The binder covered a mostly helical surface of the flagellar protein FlgN from a Gammaproteobacteria bacterium, where leucines, isoleucines and valines lay among polar side chains.

Target sequence: MTLPAAKEDAGRLSKLLAVELESARTLLHILEQEHQALVNGESEEISAISEQKQTHIKSFGEQLLLRDRFLTGHQLPTGSAGTDLFVEQVPADSELALRWRQMQELAVRLNDCNEINGGIVALAQRHVRQALNILTCHTEQNSTYGPAGQQMGRSPQSLAKA

Starting minibinder, 83 residues: MKKFLEIIVEVLAKFPEVNVSHEEIEEIERKLEKAAEELISDVDDEEYEELKKIYKKALDVLSYMKTKVNWKELSKILKLFLR

In silico complex, binder last:
């Protein structure tokens, strides 16, 4: 049994969702930039966008925890299930109901963009990893690779002892 | 070069792991940078060019590792909180 939403409580949740919406829109923009960085294939660009993404994922996750705390304080489930139950207590055309609908729509867009980028990463990383493996194997062979190459007296150590 | 290549092997081994953290990637990146810096003064021109190629590719792998961790974390958040 959920309690009817008080006007003050509905206002609090609406303000939390406003911040969530802003964070979600920022993440969507970052995902669009990430898509371009992955298409370009430049590691410095990819790394810079990944750092921005990491920061905003953390910030977004912290914001969602605040909503979960609000929900548990009203004896509601966390996440969208509890938010749905709370929002059912307010008019469908209220600010809270409109913001929740906007957030649900953004979550779908975020998920779609994230899945697209994940697919690009999976394809690209295989080729780069294989190239790295080939390069390291070649370098080990040039350093007298093999069982004999693991002997202590054959590389920089033997030069130091000369 | 052996110490540097051992870190590269660590990078390749950890890349497929589902639970690699951002902190672990940052630690590997720091160790790799330190090993490369120590090695630069001890290599000739041919070795230096080879080291640059390997180091660049290792950084590429690490950037994709960071992207993969971010992708998984965001996917989890979206599934748990907004579904």
């Amino acid at each position: 049994m959920t309690l009817p939403a008080a006007k003050e409580d509905a206002g609090r949740l609406s303000k939390l969702l406003a911040v969530e919406l802003e964070s979600a829109r920022t993440l969507l923009h970052i995902l669009e930039q990430e898509h371009q960085a992955l298409v370009n294939g430049e590691s410095e660009e990819i790394s810079a966008i990944s750092e921005q993404k990491q920061t905003h994922i953390k910030s977004f996750g912290e914001q969602l925890l605040l909503r979960d705390r609000f929900l548990t304080g009203h004896q509601l489930p966390t996440g969208s299930a509890g938010t749905d139950l709370f929002v059912e207590q307010v008019p469908a055309d209220s600010e809270l109901a409109l913001r929740w609908r906007q957030m649900q729509e953004l979550a779908v867009r975020l998920n779609d963009c994230n899945e697209i980028n994940g697919g690009i990463v999976a394809l690209a990383q295989r080729h780069v990893r294989q190239a790295l493996n080939i390069l390291t194997c070649h370098t080990e062979q040039n350093s007298t690779y093999g069982p004999a190459g693991q002997q202590m007296g054959r590389s920089p150590q033997s030069l130091a002892k000369a | 070069m052996k110490k540097f290549l051992e870190i590269i092997v660590e990078v390749l081994a950890k890349f497929p792991e589902v639970n690699v953290s951002h902190e672990e990637i940052e630690e590997i990146e720091r160790k790799l940078e330190k090993a490369a810096e120590e090695l630069i003064s001890d290599v000739d021109d041919e070795e230096y060019e080879e080291l640059k190629k390997i180091y660049k590719k290792a950084l590429d792998v690490l950037s994709y590792m960071k992207t993969k961790v971010n992708w998984k974390e965001l996917s989890k958040i979206l599934k748990l909180f907004l579904r």

The binder's third helix made most of the contacts, running from target L135 past V121 to F60 and L64, while its first helix lay against target L132 and T136. Nothing was measured in the lab: all structures were computed, and each effect was called from a prediction. Each round modified the best design so far, termed the reference. Replaced residues always belong to the binder.

## Round 1: E26L, K66N and T67R

E26, in the second helix, had no steady target contact. In the third helix, K66 hydrogen-bonded to target S47, and T67 bonded to target S50 and touched V121. The predicted effect was strongly negative, and the reference was kept. No reliable binding arrangement emerged, so none of the three replacements could be singled out.

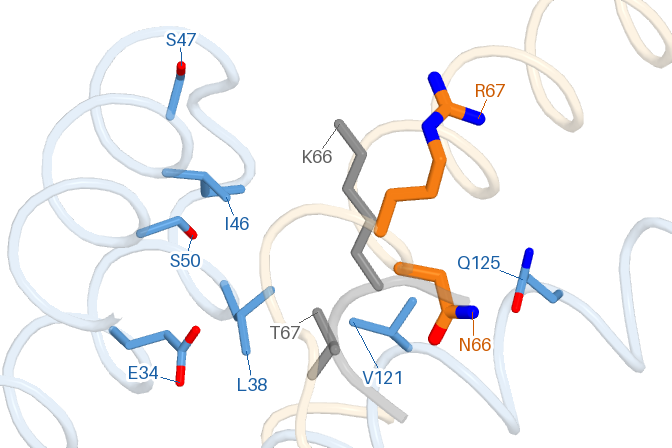
K66N and T67R near target S47, S50 and V121, with old side chains gray, new ones orange and target residues blue. Throughout, dashed lines are the polar contacts of just the one model drawn; a bond that most other predictions lack is treated as absent in the text.

## Round 2: I8V, N70D and L78M

I8, in the first helix, rested on target L132 and T136. In the third, N70 bonded to the backbone of target S50 amid K53, Q54 and I57, and L78 contacted target L110 and N111. Predicted affinity was essentially unchanged, and the reference stayed. These conservative replacements kept their partners, with M78 also reaching target A107. Binder K66 lost its bond to target S47, suggesting that this bond was dispensable.

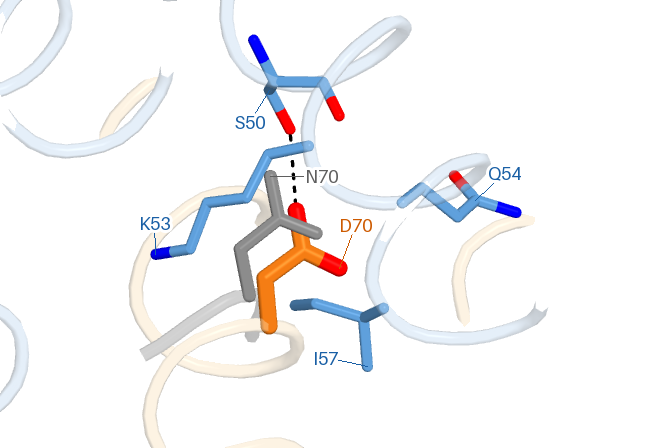
N70D beside target S50, K53, Q54 and I57.

## Round 3: E26R and L78V

Binder E26 lacked a regular partner, whereas L78 lay against target L110 and N111. The variant was predicted to bind far worse and was dropped. It had no dependable placement on the target. Charge reversal at 26 or valine's poor helix propensity at 78 may have contributed.

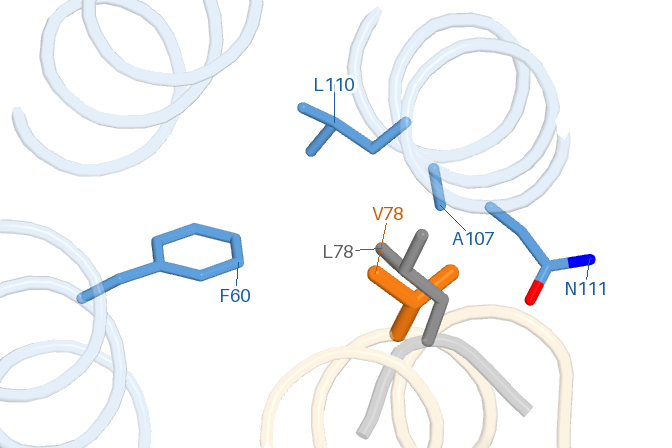
L78V near target F60, L110 and N111.

## Round 4: L12S and T67W

First-helix L12 contacted target R129, L132 and N133, and T67 met target S50 and V121. The pair came out about level in the prediction and was not adopted. The binder shifted, and S12 only grazed the old partners. W67 hydrogen-bonded to target E34 and lay against N117, G118 and V121. The site evidently had room for a large ring, whose contacts may have offset those lost by the first helix.

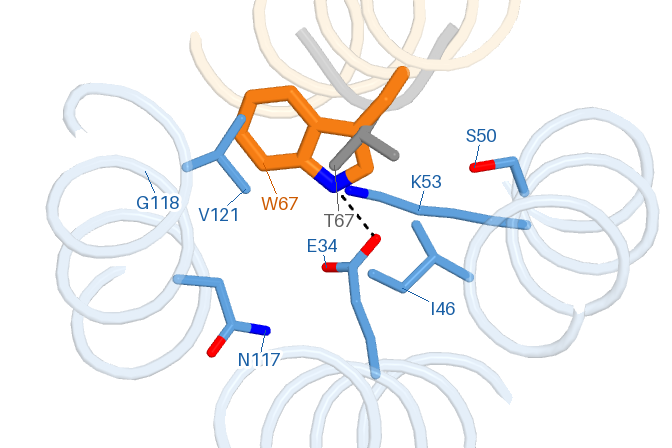
T67W among target E34, N117, G118 and V121.

## Round 5: K66V and L82F

K66 bonded to target S47, and L82, near the binder's C-terminus, touched target A107. These replacements were predicted to destabilize the complex severely and were discarded. The binder sat differently, with V66 on target V121 and F82 on target A107 and V108. The added hydrophobic contacts may have favored a poorer arrangement, although neither replacement was tested alone.

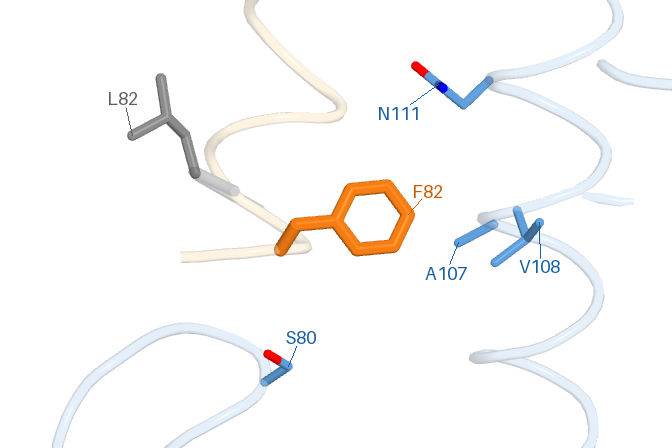
L82F near target A107 and V108, with the two models superimposed.

## Round 6: E26A and A58P

E26 made no consistent target contact, and A58, within the third helix, only brushed target L132. The variant came out far behind in the prediction, leaving the reference in place. No credible binding mode was found. Proline lacks the amide hydrogen needed for helical bonding and probably disrupted the main binding helix, but E26A could not be excluded as a cause.

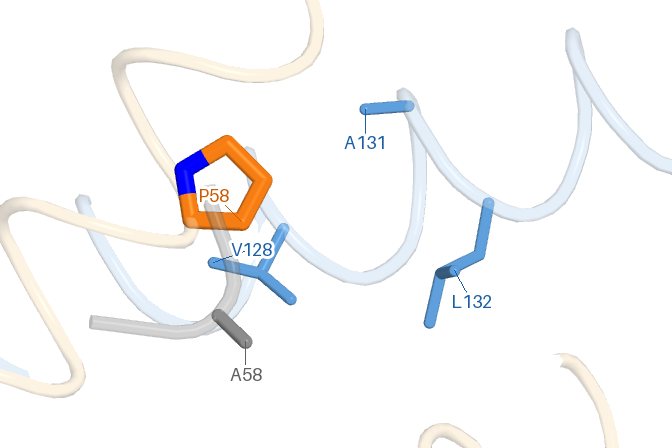
A58P near target V128, A131 and L132.

## Round 7: F15L, E50Q and T67S

First-helix F15 leaned on target Q125 and R129. In the third helix, E50 hydrogen-bonded to target T139, and T67 met target S50 and V121. The combination was expected to reduce affinity sharply and was rejected. Its placement was too uncertain for contacts to explain the result, though modest changes at three separate interface sites may have added up.

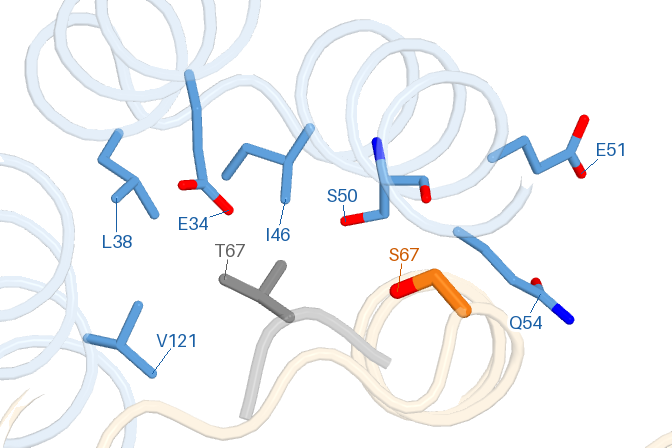
T67S near target E34, S50 and V121, with the two models superimposed.

## Round 8: K56E, K68R and L78A

In the third helix, K56 bonded to target S43, K68 skimmed target Q125, and L78 contacted target L110 and N111. The predicted effect was neutral, so the reference stood. E56 had no steady partner, R68 hydrogen-bonded to target Q125, and A78 retained only target N111. Binder I77 and F81 gained contacts with target L64 and F60, respectively, perhaps compensating. Tolerance of alanine here suggested that lost bulk at 78 did not by itself explain round 3.

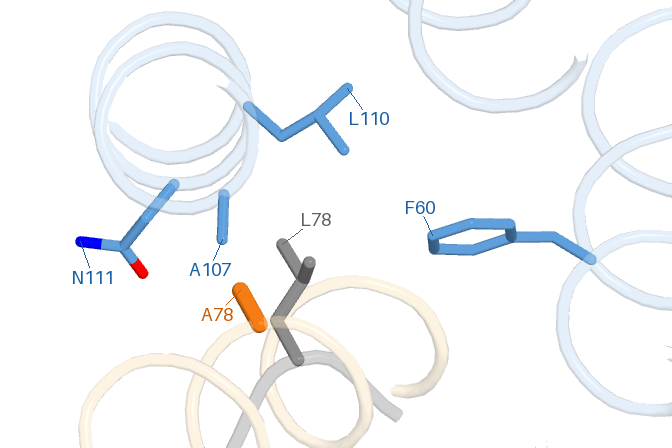
L78A near target F60, L110 and N111.

## Round 9: K2R and V9T

Neither K2 nor V9, both in the first helix, had a steady target contact. The variant was predicted to bind better and became the reference. R2 and T9 also lacked regular partners, so their contacts did not explain the gain. An indirect effect on how the helix sat was possible.

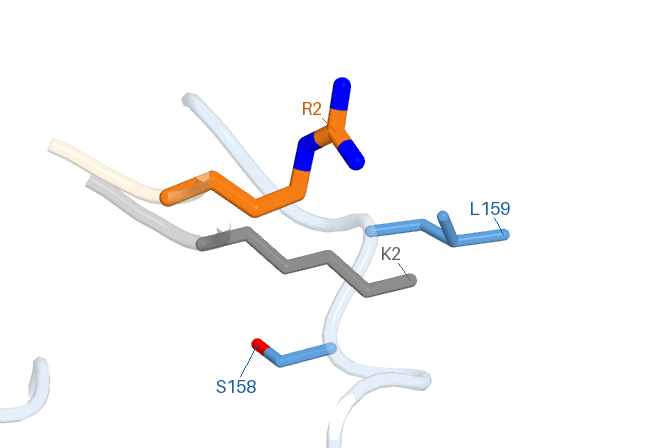
K2R with target S158 and L159.

## Round 10: I54W, D60Q and F81E

Along the third helix, I54 touched target L135 and T139, and D60 bonded to target S43. F81 lay against target L64, W100, M103 and A107. Together, the replacements were expected to enhance affinity, and all were carried forward.

W54 covered target A131 and L135, while Q60 made only marginal contact with target G41 and S43. E81 kept target L64 and formed a salt bridge with R67, although it also approached the like-charged E20. The broader ring on a nonpolar patch and the new charge pair were plausible contributors, but their effects were not separated.

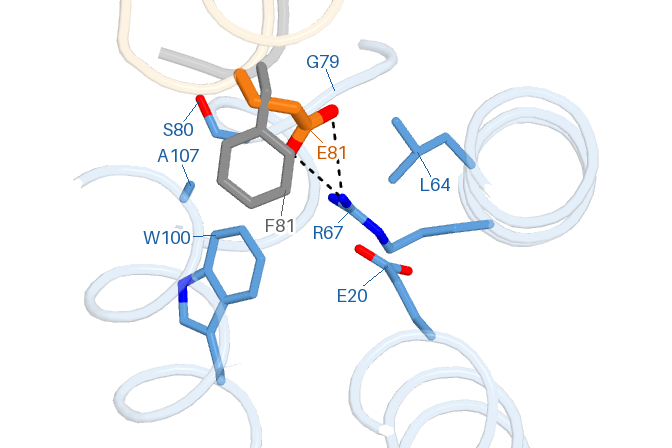
F81E among target E20, L64, R67 and W100.

## Round 11: S75T

S75, in the third helix, hydrogen-bonded to target N114 and E115. The replacement left predicted affinity about the same and was not retained. T75 kept the bond to N114 but lost that to E115, suggesting that either small hydroxyl side chain sufficed.

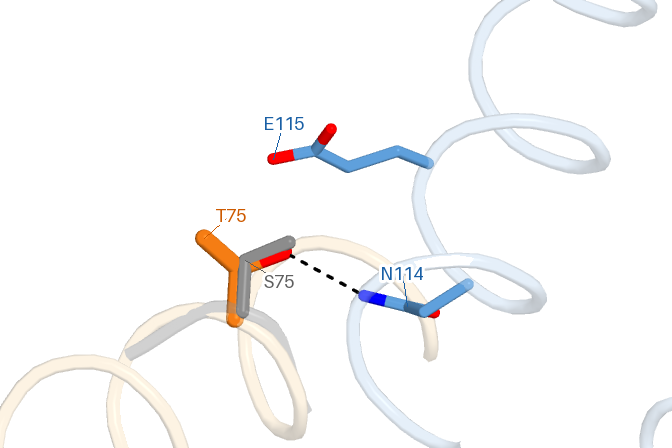
S75T beside target N114 and E115.

## Round 12: W71T

Third-helix W71 lay on target N114 and G118, bonding to N114 through its backbone and also to target E115. The replacement was predicted to stabilize the complex, giving a new reference. T71 preserved the N114 and G118 contacts without the E115 bond. The binder shifted: its K66 settled against target S47 and S50, and its T67 exchanged a bond to target S50 for one to E34. The smaller side chain may have let the helix seat better.

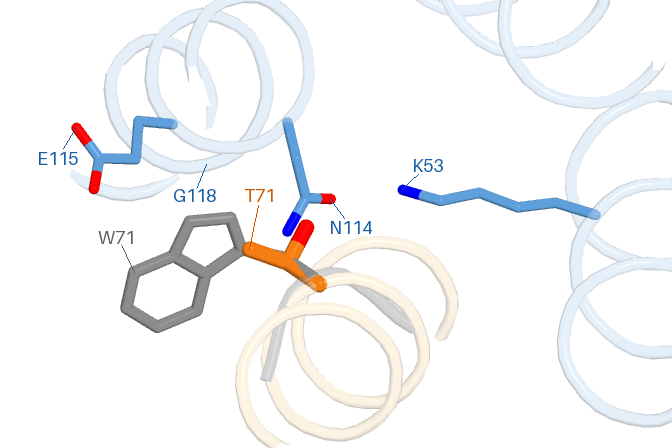
W71T near target N114, E115 and G118.

## Round 13: F15L

In the current reference, F15 spanned target V121, A124, Q125 and V128. The variant came out behind in the prediction, so phenylalanine was kept. The binder moved, placing L15 against target Q125 and R129, while binder I8 lost target L135 and binder L12 lost target V128 and A131. The aromatic ring probably held the first helix on this patch, and its removal may also have contributed in round 7.

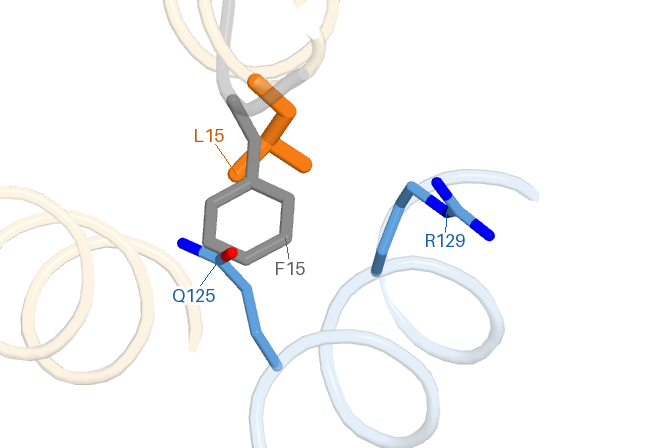
F15L near target Q125 and R129, with the two models superimposed.

## Round 14: S63A and I77T

In the third helix, S63 touched target S43 and I46, and I77 rested on target F60. No clear change in affinity was predicted, and the reference was retained. A63 and T77 kept the same partners. Position 63 apparently needed no hydroxyl, and threonine's methyl group may have preserved enough contact with the target's ring.

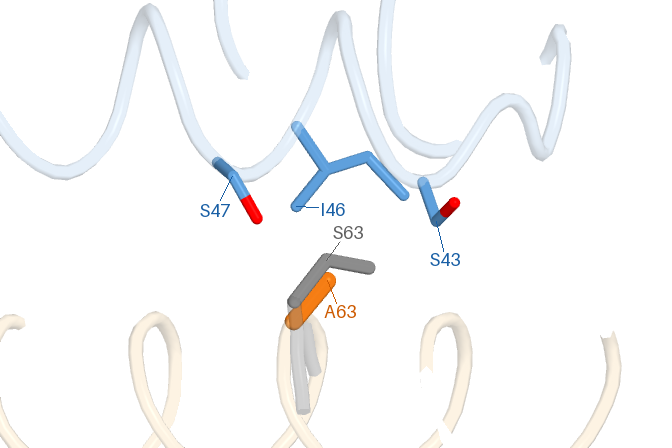
S63A beside target S43, I46 and S47.

## Round 15: L5N and E81F

First-helix L5 contacted target L135, and E81 touched target L64 while pairing with R67. The predicted effect was strongly negative, and both replacements were rejected. N5 had no steady contact, and in the shifted complex binder I8 and L12 lost hydrophobic partners. F81 met target L64, L65 and D68 but could not form the salt bridge. Because earlier references had accommodated F81, the polar residue at 5 was a plausible cause, though the lost charge pair could also have mattered.

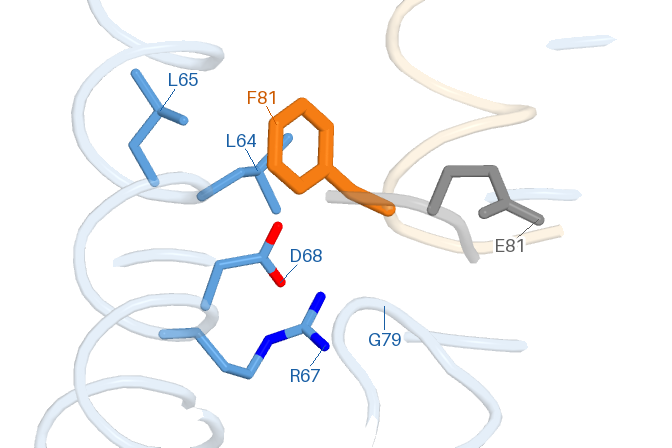
E81F near target L64, L65, R67 and D68, with the two models superimposed.

## What the predictions favored

The best design came from round 12 and carried K2R, V9T, I54W, D60Q, W71T and F81E. It had a confidently modelled interface and was predicted to bind far better than the starting design.

Its sequence: MRKFLEIITEVLAKFPEVNVSHEEIEEIERKLEKAAEELISDVDDEEYEELKKWYKKALQVLSYMKTKVNTKELSKILKLELR

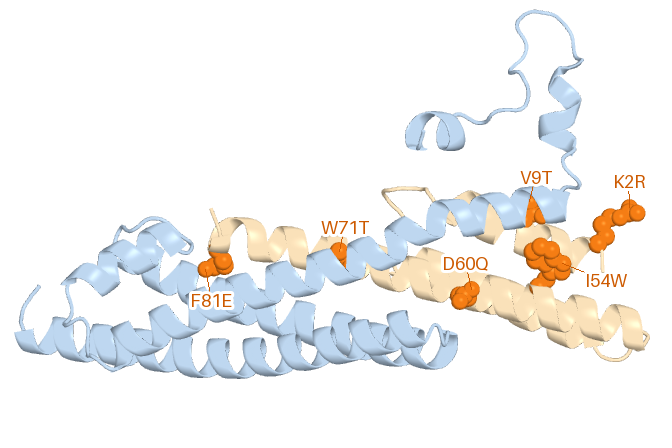
The whole complex, with the target pale blue, the binder pale orange and side chains that differ from the start as orange spheres.

The predictions favored hydrophobic coverage of the target from V121 to L135, supplied by binder L5, I8, L12, F15, W54 and Y64, with the most direct evidence for an aromatic ring at 15. Binder L74, never varied, contacted target L27, L31 and I57. Facing target N114 and G118, threonine was preferred to tryptophan at 71, and serine or threonine served at 75. Binder T67 bonded to target E34, and an acidic residue at 81 paired with target R67, although neither benefit was isolated. Binder positions 63, 77 and 78 tolerated some smaller or similar side chains.

The predictions argued against leucine at 15 and, less directly, against proline within the third helix or a polar residue at 5. Every variant that replaced binder E26 or K66 also fared far worse in the prediction, but each carried other replacements, so keeping those two residues was only a precaution.